Target, Roadblock/LAMTOR2 domain-containing protein (Terrabacteria group): MERLATIIKGLKERAAASAALLTSADGLVLEAVDDTGLDMESLAAYAASSVMVSERMGEMTEFGAPETVVVFYRGHSLVISPLGPVVVVLVGADRTPAGALRMHLRRTAAELAGAVQDELQPPVTAGGLKADAPSPNGHKTTPSVKPA

Starting antibody Fv, with heavy chain (HC) and light chain (LC) each numbered sequentially: VH: DVQLQESGPSLVKPSQTLSLTCSVTGDSVILGYWSWIRKFPGNRLEYMGFVFILGYTRYNPSLKSRISITRDTSKNQYYLDLNSVTTEDTATYYCANELTHYWGQGTLVTVSA VL: DIVLTQSPATLSVTPGNSVSLSCRASQSISTNLHWYQQKSHESPRLLIKYASTLMSGIPSRFSGSGSGTDFTLSINSVETEDFGMYFCQQRLQRPLTFGGGTKLEIK

Predicted starting complex, target first:
Amino acid sequence: MERLATIIKGLKERAAASAALLTSADGLVLEAVDDTGLDMESLAAYAASSVMVSERMGEMTEFGAPETVVVFYRGHSLVISPLGPVVVVLVGADRTPAGALRMHLRRTAAELAGAVQDELQPPVTAGGLKADAPSPNGHKTTPSVKPA
Amino acid sequence: DVQLQESGPSLVKPSQTLSLTCSVTGDSVILGYWSWIRKFPGNRLEYMGFVFILGYTRYNPSLKSRISITRDTSKNQYYLDLNSVTTEDTATYYCANELTHYWGQGTLVTVSA
Amino acid sequence: DIVLTQSPATLSVTPGNSVSLSCRASQSISTNLHWYQQKSHESPRLLIKYASTLMSGIPSRFSGSGSGTDFTLSINSVETEDFGMYFCQQRLQRPLTFGGGTKLEIK
Repeated sequence: MERLATIIKGLKERAAASAALLTSADGLVLEAVDDTGLDMESLAAYAASSVMVSERMGEMTEFGAPETVVVFYRGHSLVISPLGPVVVVLVGADRTPAGALRMHLRRTAAELAGAVQDELQPPVTAGGLKADAPSPNGHKTTPSVKPA
Repeated sequence: DVQLQESGPSLVKPSQTLSLTCSVTGDSVILGYWSWIRKFPGNRLEYMGFVFILGYTRYNPSLKSRISITRDTSKNQYYLDLNSVTTEDTATYYCANELTHYWGQGTLVTVSA
Repeated sequence: DIVLTQSPATLSVTPGNSVSLSCRASQSISTNLHWYQQKSHESPRLLIKYASTLMSGIPSRFSGSGSGTDFTLSINSVETEDFGMYFCQQRLQRPLTFGGGTKLEIK
């Protein structure tokens, strides 16, 4: 965990991001470095969810796996990238272009992937993160296609 | 205010399926992480699993062949089904939101012949 | 699974005195530890998230510290309303796991 923390801190600094966050594929906070005061637990969960929706879109379009999700707000941006069993999130302020955040993230990806392999003892892969079959006991279920 | 309330039988016979409902008011089950946790006699807590975006689920591997968590977004409810119960499944069952940390009051389910 | 070991199992204290509760993880979890309080016939209440962040509405006599494998919940000047069970929970990897709890009781 210390190597991951160092890499994420360095990424935040080099990218001039307001926050850098490493999550599991199902939205647990693994590492966070934050100048914003935002709720990192919720950000991790919603970032992981955005990747899962993008994966579904890649399946239906046959475009394949998403590389990056970018969200622009007035005065802020989010750059969200799946990287194997983890998700990396960078928060950008008004003056930090999302393209720069994405470039620094991409430049860091190999080092980060290596540290993930070395420091996360059980795989954090998203086994069982598919939508379930309908309940066998008569509960009505809503299929996974409903939007959030 | 957000409220979660468990409902279902308080007594289930061995080998049957335990089925519980969590009714949510003040928040939508479409987003967020909607969990089931149980507390055994002797105060041991066990995280059972959750449902979240698009109906995706993740279960405790100790329960994986017996557990199903589903939701009905039109009723704003989510459900626990636990198959093939034994007396070791006697516990107080809680529904909870992992992000807001709201918990239901809990419902005791006794598994007895 | 990550095992959390809480000690002591029971802690008797006179109101007004301060206590510390221990939680030890079987592997490093960085600061990915939550503390819950559960009083009789109530659901668990989150006190502290991520080792040290006090939840809104929780009295300032509660504090948390630690990282890696060793974590402490401290209660300065215990009040009668503080008696009950205290659980730690790790949130680094699934399945999420809880410690066995510490019962805080009146001496």

All structures and binding outcomes below were predicted by computer, and none was measured.

## Mutant 1

LC N32R with LC Y50R appeared to lower predicted affinity relative to the starting design. In CDR-L1, LC Arg32 packed on target Val29 and hydrogen-bonded to the Leu30 backbone, residues the asparagine had only grazed. In CDR-L2, LC Tyr50 had rested on target Val29 and Glu41, whereas the arginine left Val29 and formed a salt bridge with Glu41.

The binder shifted, and LC Lys49 also paired with target Glu41, while HC Tyr56 hydrogen-bonded to target Arg56. However, Glu41 lost its bonds to HC His101, LC His34 and LC Arg91, suggesting that the added charge disrupted an existing polar network. The starting sequence remained the working design.

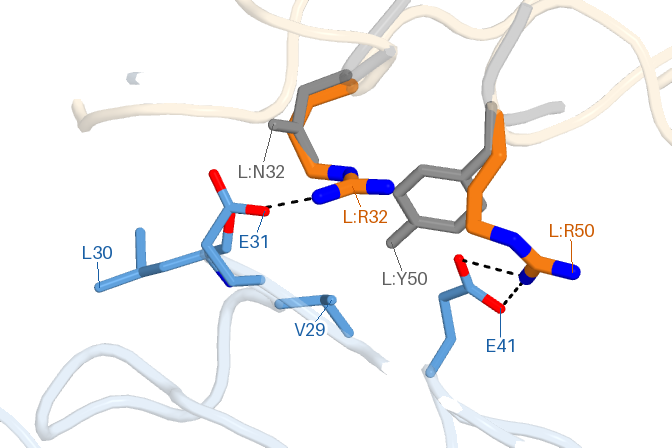
LC Y50R and LC N32R with target Val29, Leu30, Glu31 and Glu41, showing old side chains in gray, new ones in orange and target residues in blue. Here and below, any dashes link polar atoms that lie close in one sampled model; the text follows the consensus of the predictions, so the two can differ.

## Mutant 2

Computed binding strength for HC R58Y with HC L99I seemed level with the working design. In CDR-H2, tyrosine gave up the salt bridge from HC Arg58 to target Asp26 and most of the packing on Leu129. In CDR-H3, HC Leu99 had touched target Glu41 and Ala45, while isoleucine lay against Ser42, Ala45 and Tyr46. LC Lys49 gained a salt bridge to target Glu41, and LC Leu92 left target Met1 and Leu30. Gains and losses may have cancelled, and neither mutation was kept.

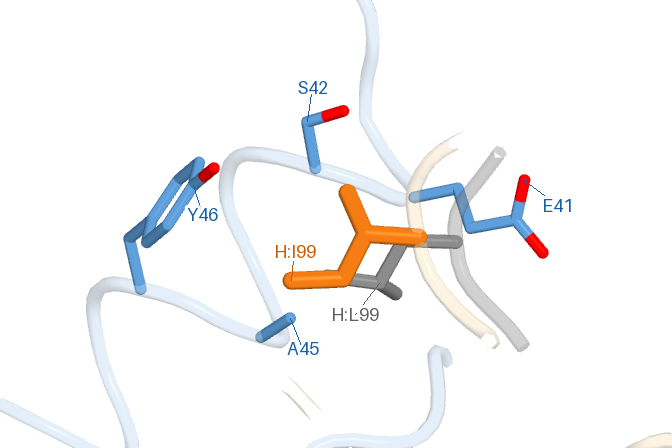
HC L99I with target Glu41, Ser42, Ala45 and Tyr46.

## Mutant 3

LC R94S was examined next, and it diminished predicted binding. LC Arg94, in CDR-L3, had packed on target Asp26 and Leu28 and formed a salt bridge with Asp26. Serine scarcely reached either residue, and the pose changed. It was probably too short to cover this target loop, and arginine was retained.

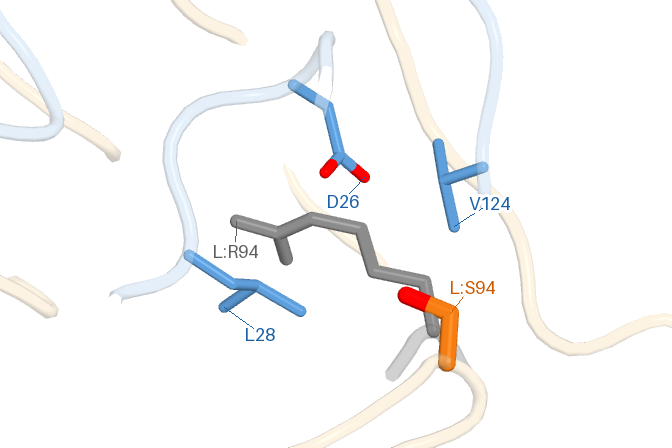
LC R94S with target Asp26, Leu28 and Val124.

## Mutant 4

LC N32H with LC R94F performed far worse than the working design in the prediction. LC His32 improved on the asparagine's faint contacts, hydrogen-bonding to the backbone of target Val29 and Leu30 and packing on Leu30. LC Phe94, however, held no stable contact in place of the arginine's grip on target Asp26 and Leu28.

As the binder moved, HC Thr57 gained a backbone hydrogen bond with target Lys130, but LC Lys49 lost target Asp39 and LC Leu92 lost target Leu30. Vacating the Asp26 loop plausibly contributed, although the mutations were not separated. Both were discarded.

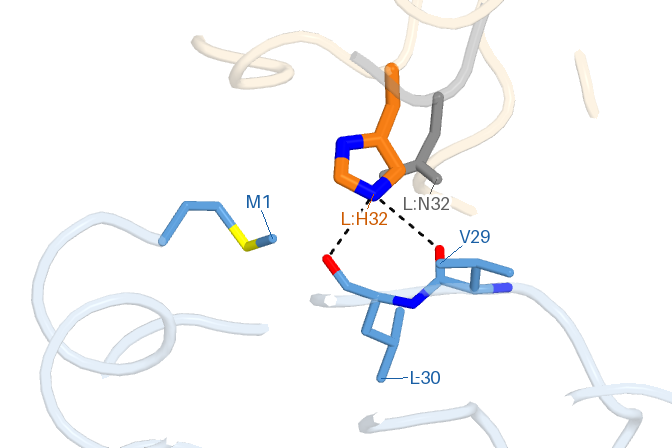
LC N32H with target Met1, Val29 and Leu30.

## Mutant 5

HC Y56K was a predicted improvement on the working design. In CDR-H2, the tyrosine had packed on target Met52 and Ala131, and lysine kept only Met52. In the altered pose, LC Lys49 gained a salt bridge with target Glu41, while HC Leu54 lost target Val53 and HC Arg58 lost target Leu129.

These contacts did not readily explain the gain, since the same salt bridge had arisen in mutants 1 and 2 without net benefit. A flexible side chain may simply have let the binder settle better. This mutant became the working design.

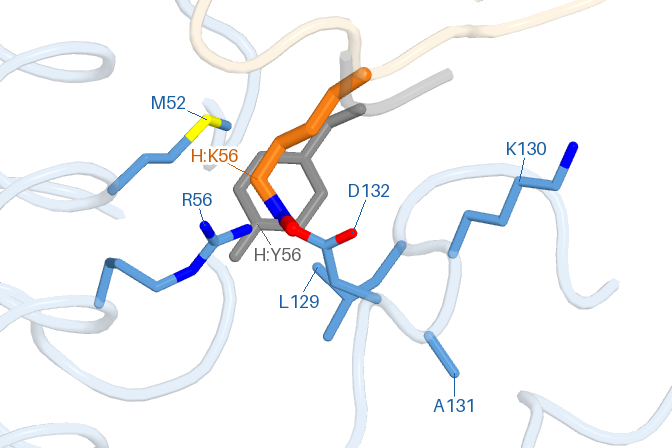
HC Y56K with target Met52, Arg56 and Leu129 through Asp132.

## Mutant 6

LC N32H and LC R94F, now combined with HC Lys56, were again predicted to diminish binding greatly. LC His32 once more bonded to the backbone of target Val29 and Leu30, while LC Phe94 only brushed Leu28 and lost Asp26. The binder shifted, bringing HC Arg58 against target Asp26 but separating HC Leu54 from target Arg56 and LC Lys49 from target Glu41. The new backbone bonds evidently could not offset the losses, and the pair was dropped.

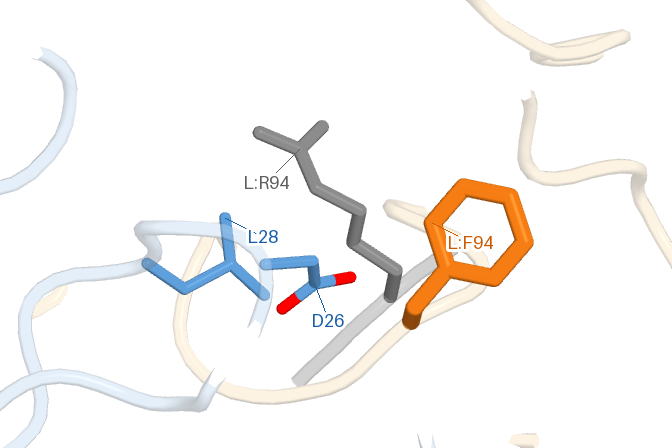
LC R94F with target Asp26 and Leu28.

## Mutant 7

HC F52I with LC Y50F appeared to raise predicted affinity. In CDR-H2, HC Phe52 had packed on target Asp26 and Met52, whereas isoleucine packed on Met52 and Leu129. Trading an acidic neighbor for a nonpolar one plausibly suited a hydrophobic side chain. LC Phe50 preserved the tyrosine's contacts with target Val29 and Glu41. This mutant alone could not apportion the gain, and both mutations entered the working design.

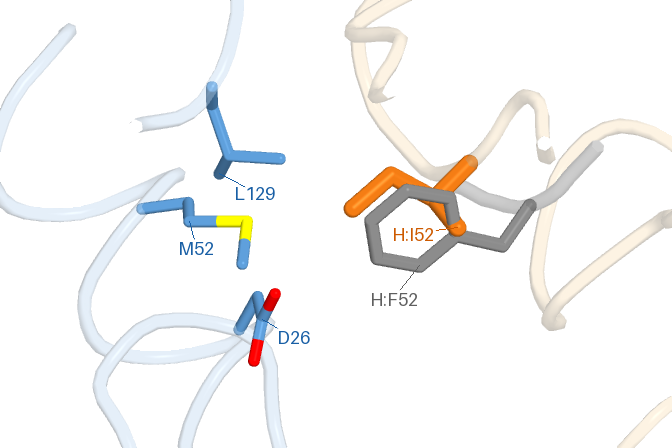
HC F52I with target Asp26, Met52 and Leu129.

## Mutant 8

Modelled binding strength for HC I52L with LC F50L seemed lower than for the working design. HC Leu52 kept target Met52 but lost Leu129, and LC Leu50 no longer held target Val29 or Glu41. Both positions remained hydrophobic, so shape probably mattered: leucine branches farther from the backbone than isoleucine and lacks the flat face of phenylalanine. Either change could have been responsible, and neither was kept.

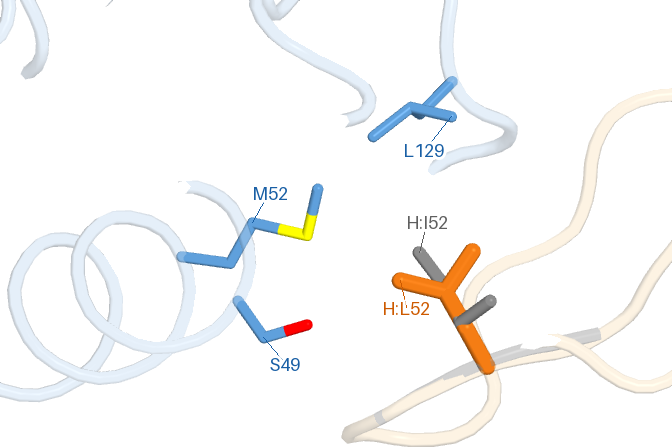
HC I52L with target Ser49, Met52 and Leu129.

## Mutant 9

HC L54K and LC R94E were examined together, and predicted binding fell sharply. HC Leu54, in CDR-H2, had packed on target Val53 and Arg56. Lysine lost Val53 and placed a positive charge beside Arg56. LC Glu94 likewise lost target Leu28 and put a negative charge beside Asp26, where there had been a salt bridge.

The pose moved, with HC Arg58 packing on target Asp26 and HC Ile53 leaving target Met52. Repulsion at either or both sites was a likely cause, and the working design stood.

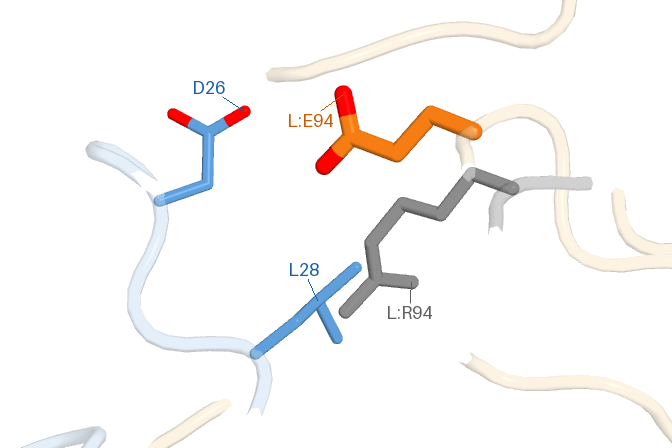
LC R94E with target Asp26 and Leu28.

## Mutant 10

LC R94L performed on par with the working design in the prediction. Leucine could not form the salt bridge but still packed on target Asp26 and Leu28. With a shift in pose, HC Arg58 packed on Asp26, HC Leu31 lost target Tyr46, and HC Tyr33 lost its hydrogen bond to the target Ala45 backbone.

Set beside the serine and phenylalanine mutants, this suggested that covering the loop mattered more than carrying a positive charge at LC position 94. Arginine was nonetheless retained.

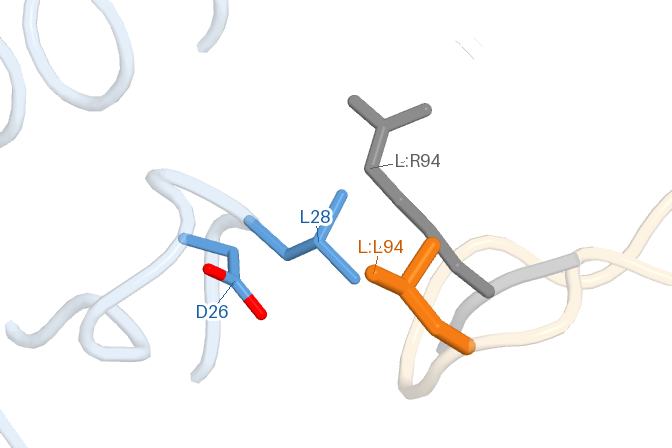
LC R94L with target Asp26 and Leu28.

## Mutant 11

HC Y59T brought no appreciable change in predicted binding. Neither tyrosine nor threonine at this CDR-H2 position made lasting contact with the target, so the ring probably contributed little to the interface. The mutation was not adopted.

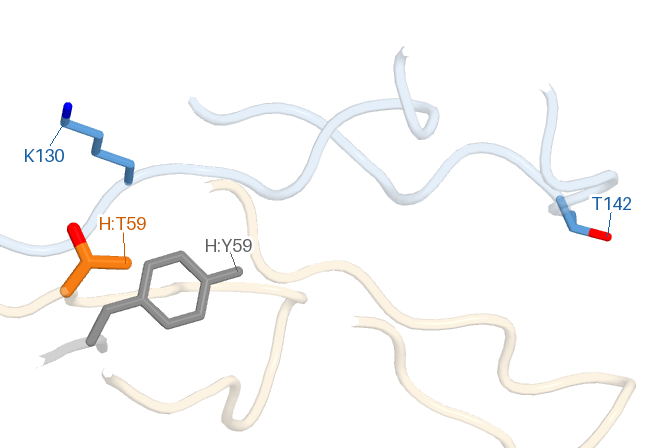
HC Y59T with target Lys130 and Thr142.

## Mutant 12

According to the model, LC F50Y likely had no effect on binding. The pose moved, but both rings packed on target Val29 and Glu41, making the hydroxyl seem dispensable. Because this reversed one mutation of mutant 7, it pointed to HC F52I as the main source of that gain. LC Phe50 stayed in the working design.

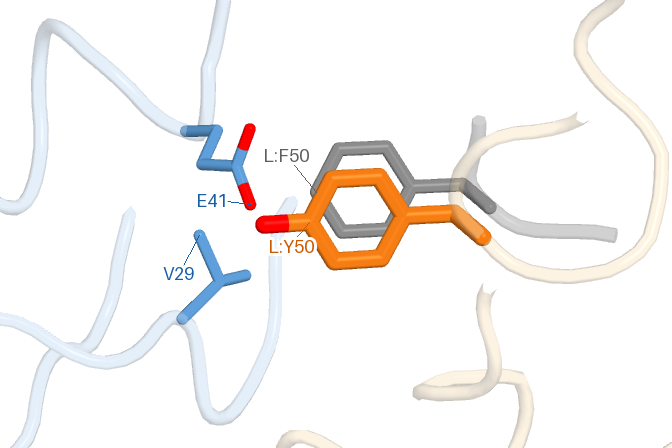
LC F50Y with target Val29 and Glu41.

## Mutant 13

HC Y59N appeared to leave predicted affinity where it was. Like tyrosine and threonine, asparagine did not steadily engage the target, consistent with a position outside the binding surface. Tyrosine was kept.

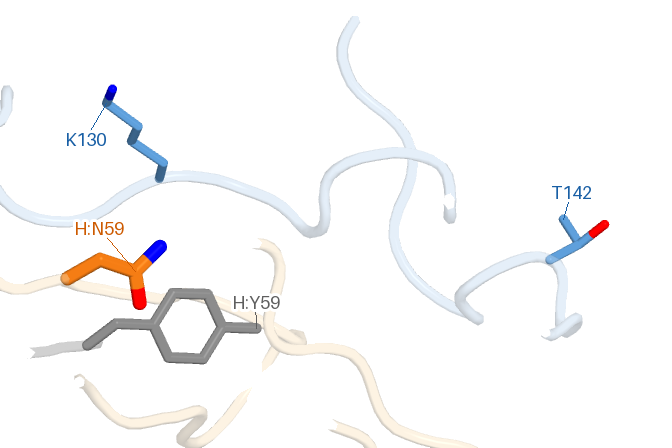
HC Y59N with target Lys130 and Thr142.

## Mutant 14

Computed binding strength for HC L54Q with HC G55M seemed far lower than for the working design. HC Gln54 touched target Arg56 but lost the leucine's contact with Val53. HC position 55 made no stable contact as glycine or methionine. The binder shifted, pulling HC Leu31 from target Tyr46 and HC Ile53 from target Met52.

As in mutant 9, a polar residue at HC position 54 accompanied poorer packing on the target helix, though replacing the flexible glycine might also have strained CDR-H2. Neither mutation was carried forward.

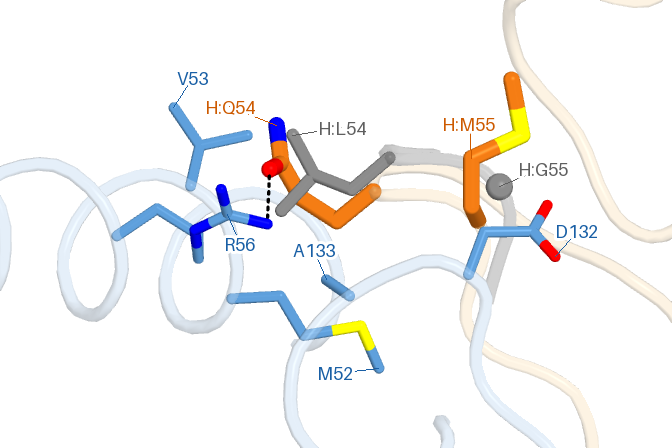
HC L54Q and HC G55M with target Met52, Val53, Arg56, Asp132 and Ala133.

## Mutant 15

HC L31I with HC L99H left predicted binding essentially unaffected. In CDR-H1, isoleucine packed on target Tyr46 as leucine had. HC His99 kept the leucine's contacts with target Ala45 and Tyr46, extended to Glu41 and Ser42, and hydrogen-bonded to Ser42.

In the new pose, LC Ser30 reached target Met1, LC His34 packed on target Glu41, and LC Arg94 bonded to the target Asp26 backbone, while HC Tyr33 lost its bond to target Ala45. The added contacts brought no net benefit, perhaps because burying a polar ring carries a cost. The working design was unchanged.

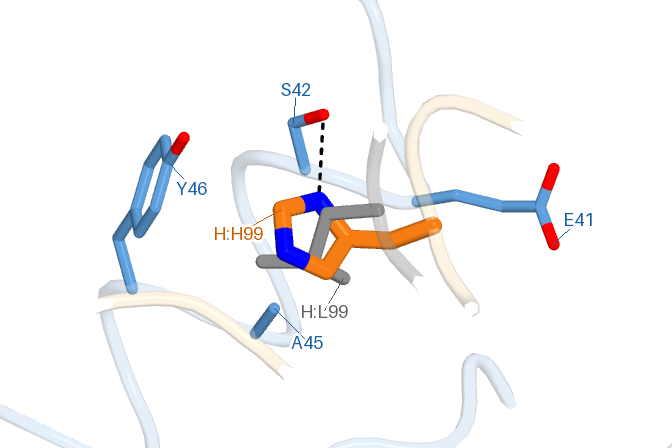
HC L99H with target Glu41, Ser42, Ala45 and Tyr46.

## Final design and target preferences

The best design was mutant 7, carrying HC F52I, HC Y56K and LC Y50F. It was predicted to bind far better than the starting design, with a confidently modelled interface.

Final sequence: VH: DVQLQESGPSLVKPSQTLSLTCSVTGDSVILGYWSWIRKFPGNRLEYMGFVIILGKTRYNPSLKSRISITRDTSKNQYYLDLNSVTTEDTATYYCANELTHYWGQGTLVTVSA VL: DIVLTQSPATLSVTPGNSVSLSCRASQSISTNLHWYQQKSHESPRLLIKFASTLMSGIPSRFSGSGSGTDFTLSINSVETEDFGMYFCQQRLQRPLTFGGGTKLEIK

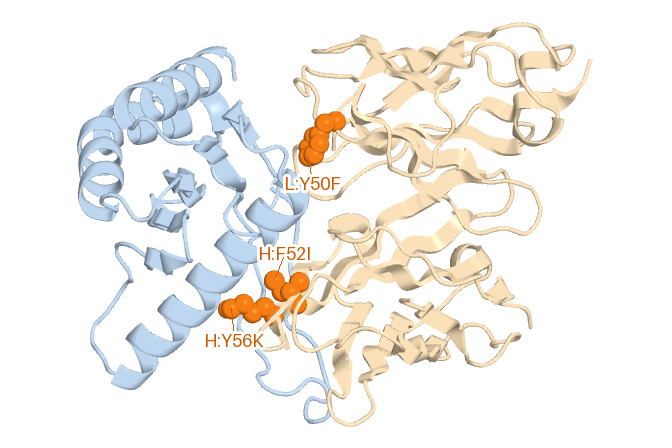
The final complex, with the target in pale blue, the binder in pale orange and side chains that differ from the start as orange spheres.

The predictions favored polar partners around target Glu41, supplied by HC His101, LC His34, LC Arg91 and LC Lys49, the last also pairing with target Asp39. Beside them, an aromatic ring at LC position 50 covered target Val29 and Glu41. The target's Asp26 and Leu28 loop was best served by arginine or leucine at LC position 94, with HC Tyr33 and HC Arg58 also engaging Asp26.

Along the target helix from Ala45 to Arg56, the predictions favored mainly aliphatic packing from HC Leu31, Ile52, Ile53, Leu54 and Leu99, with HC Ile52 also reaching target Leu129. Lysine was preferred to tyrosine at HC position 56 despite its proximity to target Arg56, while HC position 59 was tolerant.

The predictions disfavored serine at LC position 94. On the less certain evidence of paired mutations, they also argued against phenylalanine or glutamate there, arginine or leucine at LC position 50, leucine at HC position 52, and polar or charged residues at HC position 54.